Scientist: The target is a DUF3168 domain-containing protein from Aerococcus, possibly just one domain of it: MLDMLDIIYDELNYDEIIQEQVKGRIRYYTHNDNDEMVTPFIIIRPFSTPIPAIYGSNQELAIEMTYQLSVEGGNRKQVKELAYRIKQLMWELGFGQLEFGLDEYLDDVQRFVDVRRYRKVTNLYETNY

The starting design is an 87-residue minibinder: SPNLTDEELEAAFRAFMDIVLSQFSAILRLYAPGREEEVKRILRRMLRKAYFRKLREGKSEMEIYKELFPIIRAELEKVRDELRRAQ

This is the structural model for those sequences.
């Protein structure tokens, strides 16, 4: 059984557009090998634990899941295209983009950074965590 | 709620800052490599009073983030500049 973090990873890793540019540089939580300024990478970070929505006399539960996905790279168009493709794939998985994030160019290190958060609410019985 | 205990208020602040600092993690890494946790502690200390004031004013977490964002950016640029002068 796969958890949602692995599902997101697989969706990105097997996408042709992402794989052509990122070439497997998709990491959980953090990235330690970012010395190459022109090569893009993606970081996936979970933000929430499953939270029971409401308990009545039955045991039905709903889960809120939030993930942060960041793209870094040396090419503006490439980073924006990757971030947009990620948004499309997250939408197909049922995630909506939350307000705010970062869309920054760090000119002194010549690096583009795009950080977005995505949220989904699902029934506990529909996924494993 | 306006009747949160001190412990509940502190937990809300920690959760808020954890989200905010995670969004800035790439900038922290690039501007203050090797000192990210120190800078996070400085930001938490610097923003605590403003967070609680805005929360007591009835602002949502998102409204608070919007108002603190330019302050956080300015502080990160200041840290970057200070560290570069020390080199």
């Amino acid at each position: 059984m796969l958890d949602m973090l692995d599902i997101i990873y697989d969706e990105l890793n097997y996408d042709e557009i992402i794989q052509e540019q990122v070439k497997g540089r998709i990491r959980y939580y953090t990235h330690n090998d970012n010395d190459e300024m022109v090569t893009p990478f993606i970081i996936i970070r979970p933000f929430s634990t499953p939270i029971p929505a409401i308990y009545g006399s039955n045991q039905e539960l709903a889960i809120e899941m939030t993930y942060q996905l960041s793209v870094e790279g040396g090419n503006r168009k490439q980073v924006k295209e990757l971030a947009y493709r990620i948004k499309q794939l997250m939408w197909e998985l049922g995630f909506g983009q939350l307000e705010f994030g970062l869309d920054e160019y760090l000119d002194d290190v010549q690096r583009f950074v795009d950080v977005r958060r995505y949220r989904k609410v699902t029934n506990l019985y529909e996924t494993n965590y | 709620s306006p009747n949160l205990t001190d412990e509940e208020l502190e937990a809300a602040f920690r959760a808020f800052m954890d989200i905010v600092l995670s969004q800035f993690s790439a900038i922290l890494r690039l501007y203050a490599p090797g000192r990210e946790e120190e800078v996070k502690r400085i930001l938490r200390r610097m923003l605590r009073k403003a967070y609680f004031r805005k929360l007591r004013e009835g602002k949502s977490e998102m409204e608070i983030y919007k108002e603190l964002f330019p302050i956080i950016r300015a502080e990160l640029e200041k840290v970057r500049d200070e560290l570069r002068r020390a080199q």

How does it sit?

Colleague: Its first and third helices lie across the target's strands and neighbouring loops. Binder I19, F24, I27, M62, Y65 and F69 cover a hydrophobic stretch that includes target F47, F100, L102 and L106. Binder R29, K66, R73 and R84 pair with target E72, E99, E104 and D108, respectively. All structures and outcomes here, however believable, are computed rather than measured.

Scientist: What does R45E/L83R do?

Colleague: The modelled interaction gets stronger, making this candidate the working design. Binder position 45 has no lasting target contact either way. R83 grazes target D108 and V109, and binder R84 gains a salt bridge to target D107. Positive charge may suit that acidic loop, though neither edit is tested alone.

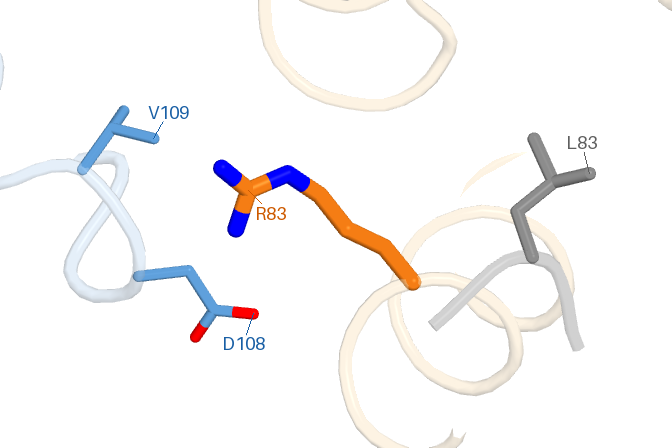
L83R beside target D108 and V109, with the old side chain gray, the new one orange and target residues blue. Each close-up shows one of several predicted models, with close polar atoms joined by dashes; the text goes by what most predictions agree on, which may be fewer bonds.

Scientist: And R29E/F69I/R73K?

Colleague: It is predicted to bind far worse, with no reliable placement. Binder R29 pairs with target E36 and E72, so glutamate there probably brings repulsion. The other edits disturb F69's contact with target F100 and R73's bridge to target E104, so the cause may be shared.

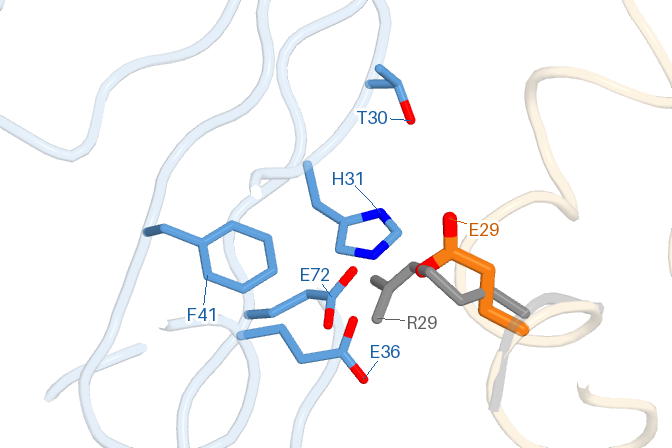
R29E laid onto the earlier pose, near target H31, E36 and E72.

Scientist: What about Y65L?

Colleague: This candidate is predicted to bind more tightly and becomes the working design. Leucine lies against target F100 as tyrosine does, while binder Q23 gains a hydrogen bond to target R117. That contact apparently doesn't require an aromatic ring.

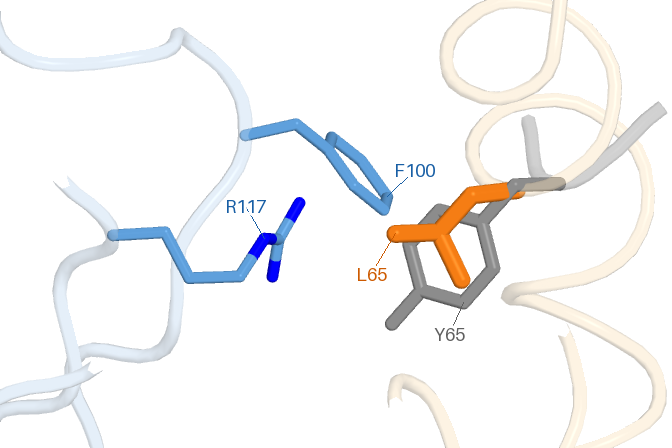
Y65L with target F100 and R117.

Scientist: How does Q23L/M62F/L65Y fare?

Colleague: It is superior by the score, and all three edits carry forward. Binder L23 gives up glutamine's hydrogen bond but nestles against target F100, G101, V115 and R117. F62 touches target E99 and F100, and the restored Y65 hydrogen-bonds to the target's G101 backbone. Binder F16 and I19 also reach F100. Enclosing that ring plausibly helps, but no single edit can take the credit.

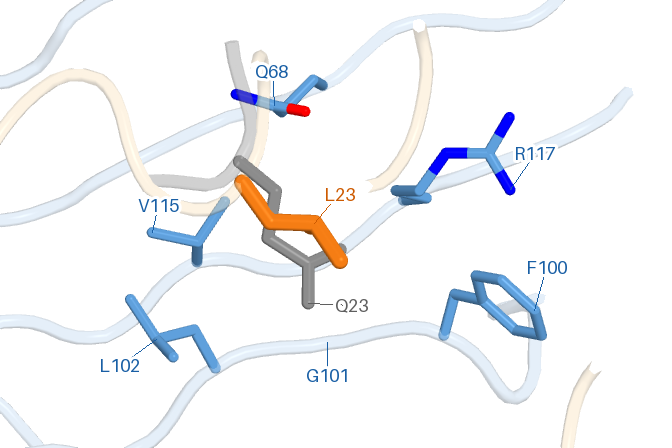
Q23L among target F100, G101, V115 and R117.

Scientist: What happens with Y31F?

Colleague: The modelled interaction gets weaker. Phenylalanine still rests on target L106 but loses tyrosine's contact and hydrogen bond with target D108. Only the hydroxyl is removed, so that bond probably matters.

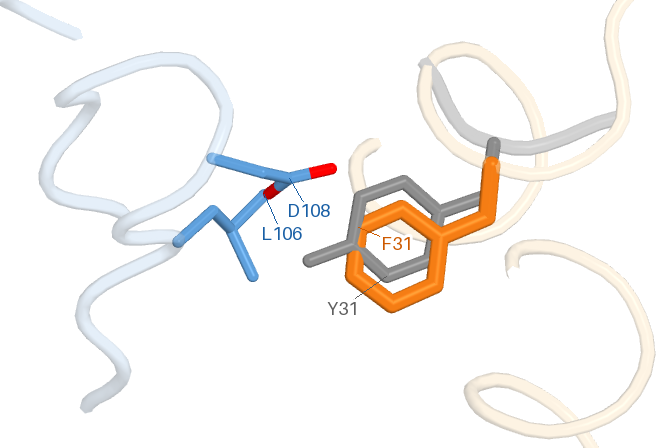
Y31F beside target L106 and D108.

Scientist: And S22Y/L23W?

Colleague: Predicted binding is much worse, and no dependable pose emerges. Binder S22 hydrogen-bonds to target R45 and Q68, with L23 fitted closely alongside. Two large rings probably overcrowd this part of the sheet.

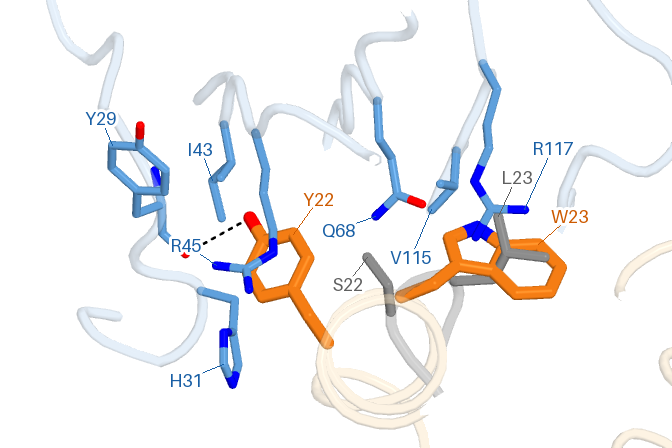
S22Y/L23W with target R45, Q68, V115 and R117.

Scientist: What about L30E/R53E/R84K?

Colleague: It is inferior by the score. Binder residue 30 moves from target R111 to L106 and V109, putting a charge against hydrophobic side chains. K84 keeps the salt bridge to target D108, but binder Y31 loses its hold on that residue. Position 53 stays out of the interface. Either change near D108 could be responsible.

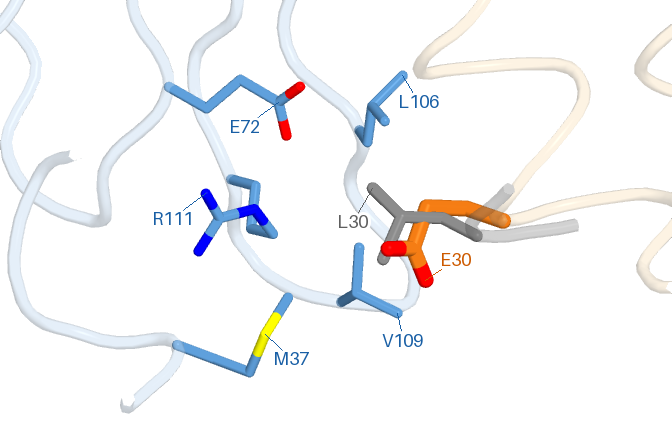
L30E near target L106, V109 and R111.

Scientist: How does R29N/G34T come out?

Colleague: It is predicted to bind more weakly. Binder R29 bridges to target E72, despite the like charge of target R111 nearby, whereas the shorter, neutral asparagine finds no lasting partner. Binder A26 also loses target E72 and V113. The missing bridge is a likely cause, though T34, away from the target, could affect its own loop.

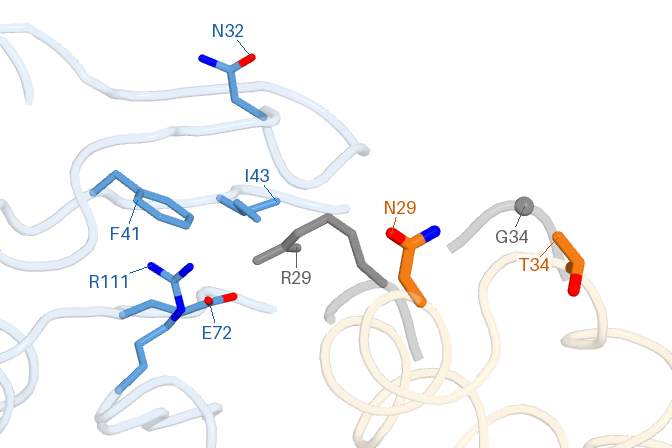
R29N/G34T with target E72 and R111.

Scientist: And A26L/R29P/R73Y?

Colleague: The modelled interaction gets far weaker. Binder residue 26 shifts from target E72 and V113 to I43 and S70. P29 loses the bridge to target E72, and Y73 touches target E104 without pairing charges. Proline may also distort the first helix, so several explanations overlap.

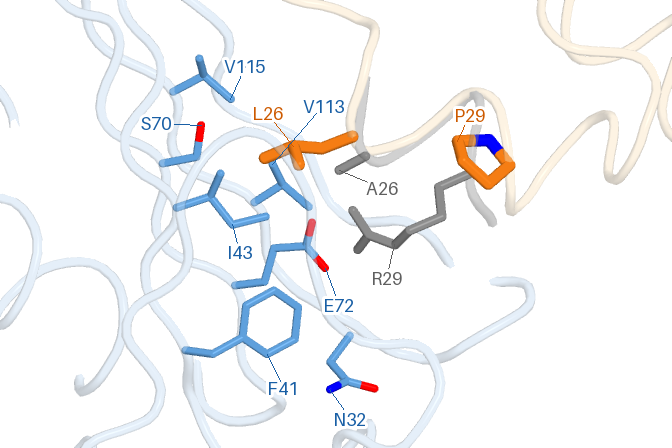
A26L/R29P near target I43, S70, E72 and V113.

Scientist: What does F16V do?

Colleague: It is predicted to bind worse. Valine falls short of target F100, binder I19 and L23 lose that ring too, and binder Y65's hydrogen bond to target G101 disappears. The large F16 side chain seems to support the whole cluster.

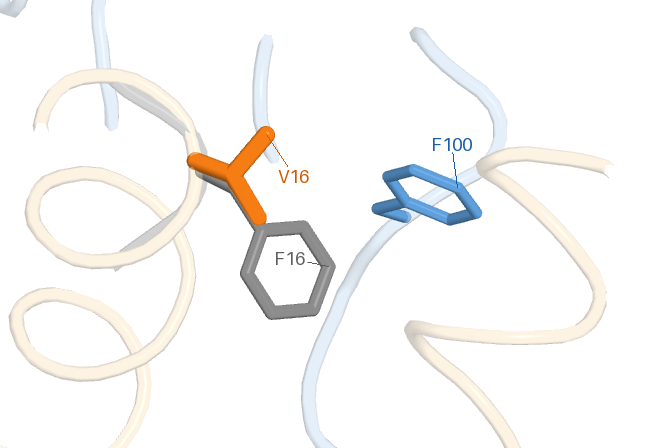
F16V beside target F100.

Scientist: What about S22A/R29K/F69K?

Colleague: This candidate is far inferior by the score, and the binder shifts. A22 lacks serine's hydrogen bonds and meets target V115, while K29 touches target D33 instead of pairing with E72. K69 bridges to target E104 but gives up contact with L102. Keeping a positive charge at 29 isn't enough to preserve the pose in this combination.

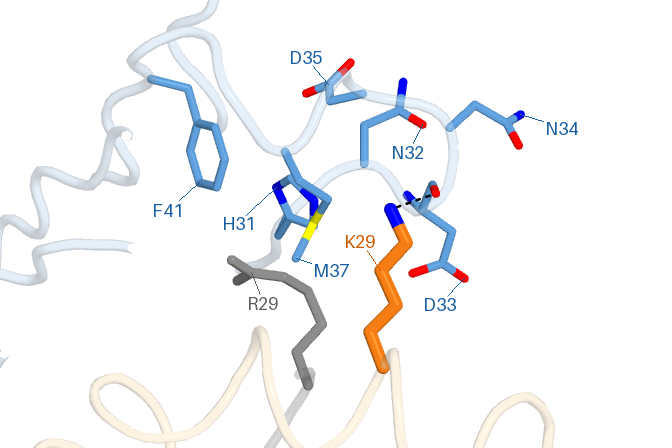
R29K near target N32, D33 and N34.

Scientist: And L23A?

Colleague: Predicted binding is much weaker, and the pose moves. Alanine touches target L102 in place of F100, G101, V115 and R117, and binder I19 slides onto target L102 and V115. Leucine's bulk appears to hold the helix in register.

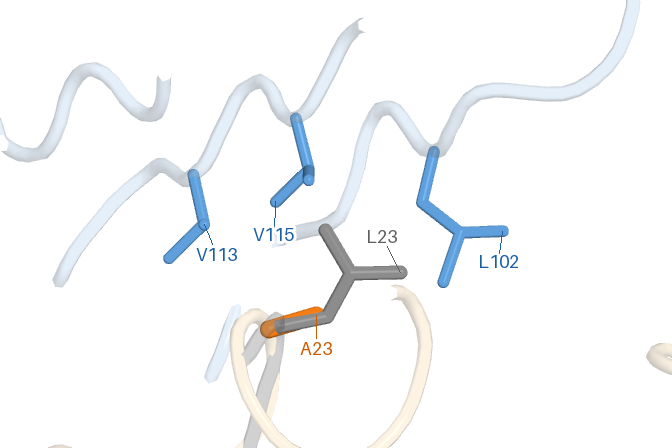
L23A with target L102, V113 and V115, the old binder laid onto the new pose.

Scientist: How does F24R fare?

Colleague: It is predicted to bind far worse. Arginine still touches target L102, but presumably brings charge into a hydrophobic patch. Binder Y31's hydrogen bond and R80's salt bridge to target D108 also vanish, suggesting that the disturbance spreads.

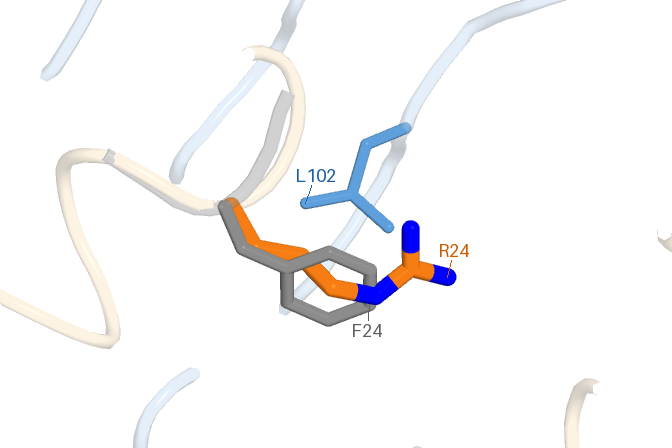
F24R against target L102.

Scientist: What happens with S22G/L23Q/Y31E?

Colleague: By the score it is far inferior, with no trustworthy pose. Glycine removes the hydroxyl that meets target R45 and Q68 and may loosen the helix. Glutamine makes position 23 polar again, and glutamate puts negative charge near target D108. Their effects can't be separated.

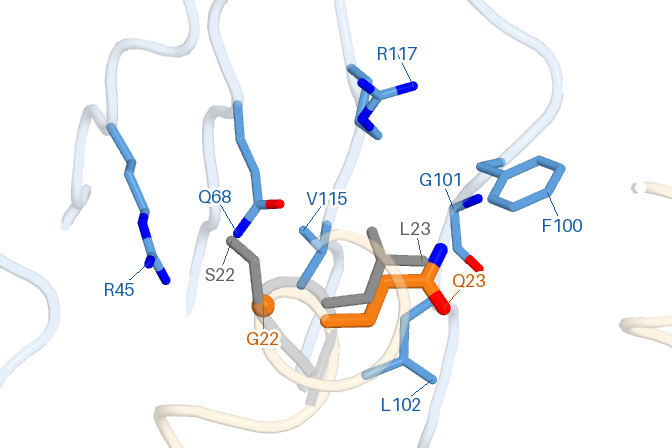
S22G/L23Q laid onto the earlier pose, near target R45, Q68, F100 and V115.

Scientist: And S22D/E36L?

Colleague: The modelled interaction weakens. D22 forms a salt bridge with target R45 and keeps both the F47 contact and the backbone hydrogen bond to Q68, but serine's side-chain bond to Q68 goes. L36 loses glutamate's faint contact with target N32. Burying aspartate may cost more than the bridge returns, though the contacts don't settle it.

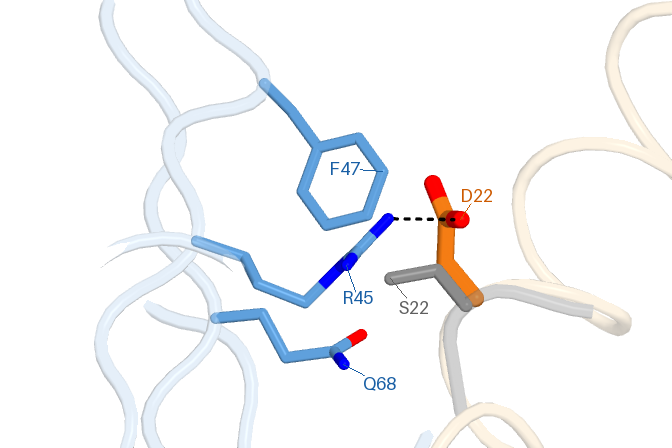
S22D with target R45, F47 and Q68.

Scientist: What about F16M/S22W/S25N?

Colleague: It is predicted to bind much more weakly, in a shifted pose. M16 loses target F100, as do binder I19 and L23. W22 lies against target Y29, R45 and F47 without serine's side-chain hydrogen bonds, and N25 loses a light touch on target T30 and R45. Tryptophan may displace the helix just as its hold on F100 loosens.

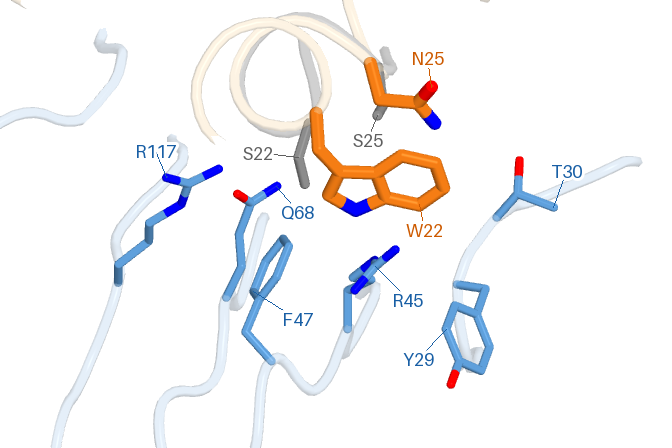
S22W/S25N near target Y29, T30, R45 and F47.

Scientist: How does L30A/F69L/R84K come out?

Colleague: Predicted binding gets worse. A30 touches target V109 instead of R111, and L69 no longer reaches target L102 or E104. K84 keeps its bridge to target D108, but binder Y31's hydrogen bond there goes. The smaller side chains probably leave the surface less well covered.

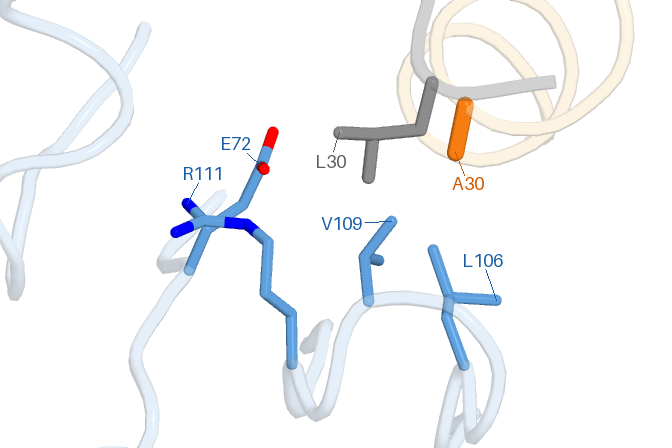
L30A near target V109 and R111.

Scientist: And I19Q?

Colleague: The modelled interaction becomes far weaker. Glutamine hydrogen-bonds to target R117 and touches F47, but it leaves target F100, and so does binder F16. The new polar contacts apparently can't replace the hydrophobic cover.

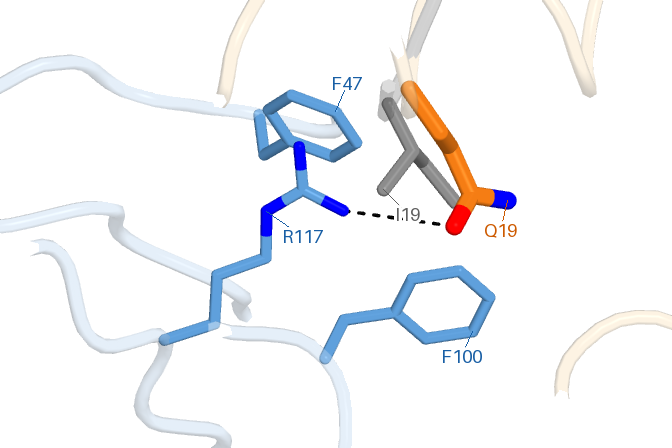
I19Q with target F47, F100 and R117.

Scientist: Which design comes out best overall?

Colleague: The working design carrying Q23L/R45E/M62F/L83R, with tyrosine back at 65. It is predicted to bind far better than the start, and its modelled interface is confident.

Its sequence is: SPNLTDEELEAAFRAFMDIVLSLFSAILRLYAPGREEEVKRILREMLRKAYFRKLREGKSEFEIYKELFPIIRAELEKVRDERRRAQ

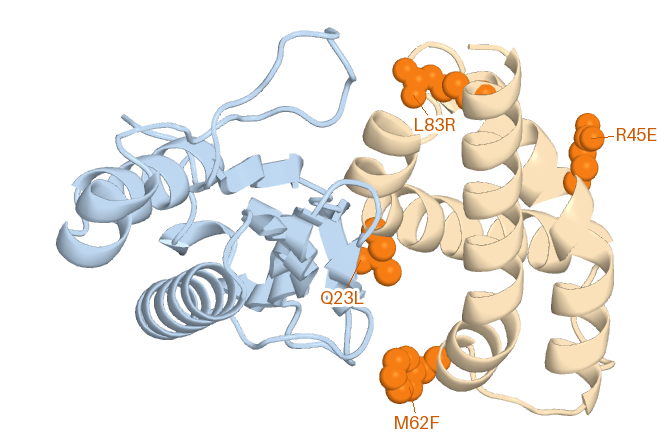
The whole final complex, with the target pale blue, the binder pale orange and side chains that differ from the start as orange spheres.

Scientist: So what does this target want from a binder?

Colleague: The predictions favor a hydrophobic cluster around target F100, made by binder F16, I19, L23, F62 and Y65, with F24 and F69 covering target L102. Single edits support a large side chain at 16, a nonpolar one at 19, leucine's bulk at 23 and an uncharged ring at 24. Leucine also serves at 65 in an earlier background.

Around that cluster, they favor binder Y31's hydroxyl for target D108, and arginines facing acidic residues: R29 for target E72, R73 for E104, and R80 and R84 for D108. Close to the sheet, they favor a small hydrogen-bonding serine at 22 and alanine at 26. The evidence for those small residues and the arginines is less direct, since it comes from combined edits and contacts.

The changes to avoid, by these predictions, are shrinking 16 or 23, making 19 polar or 24 charged, crowding 22 and 23 with large rings, and giving up the polar contacts at the edges.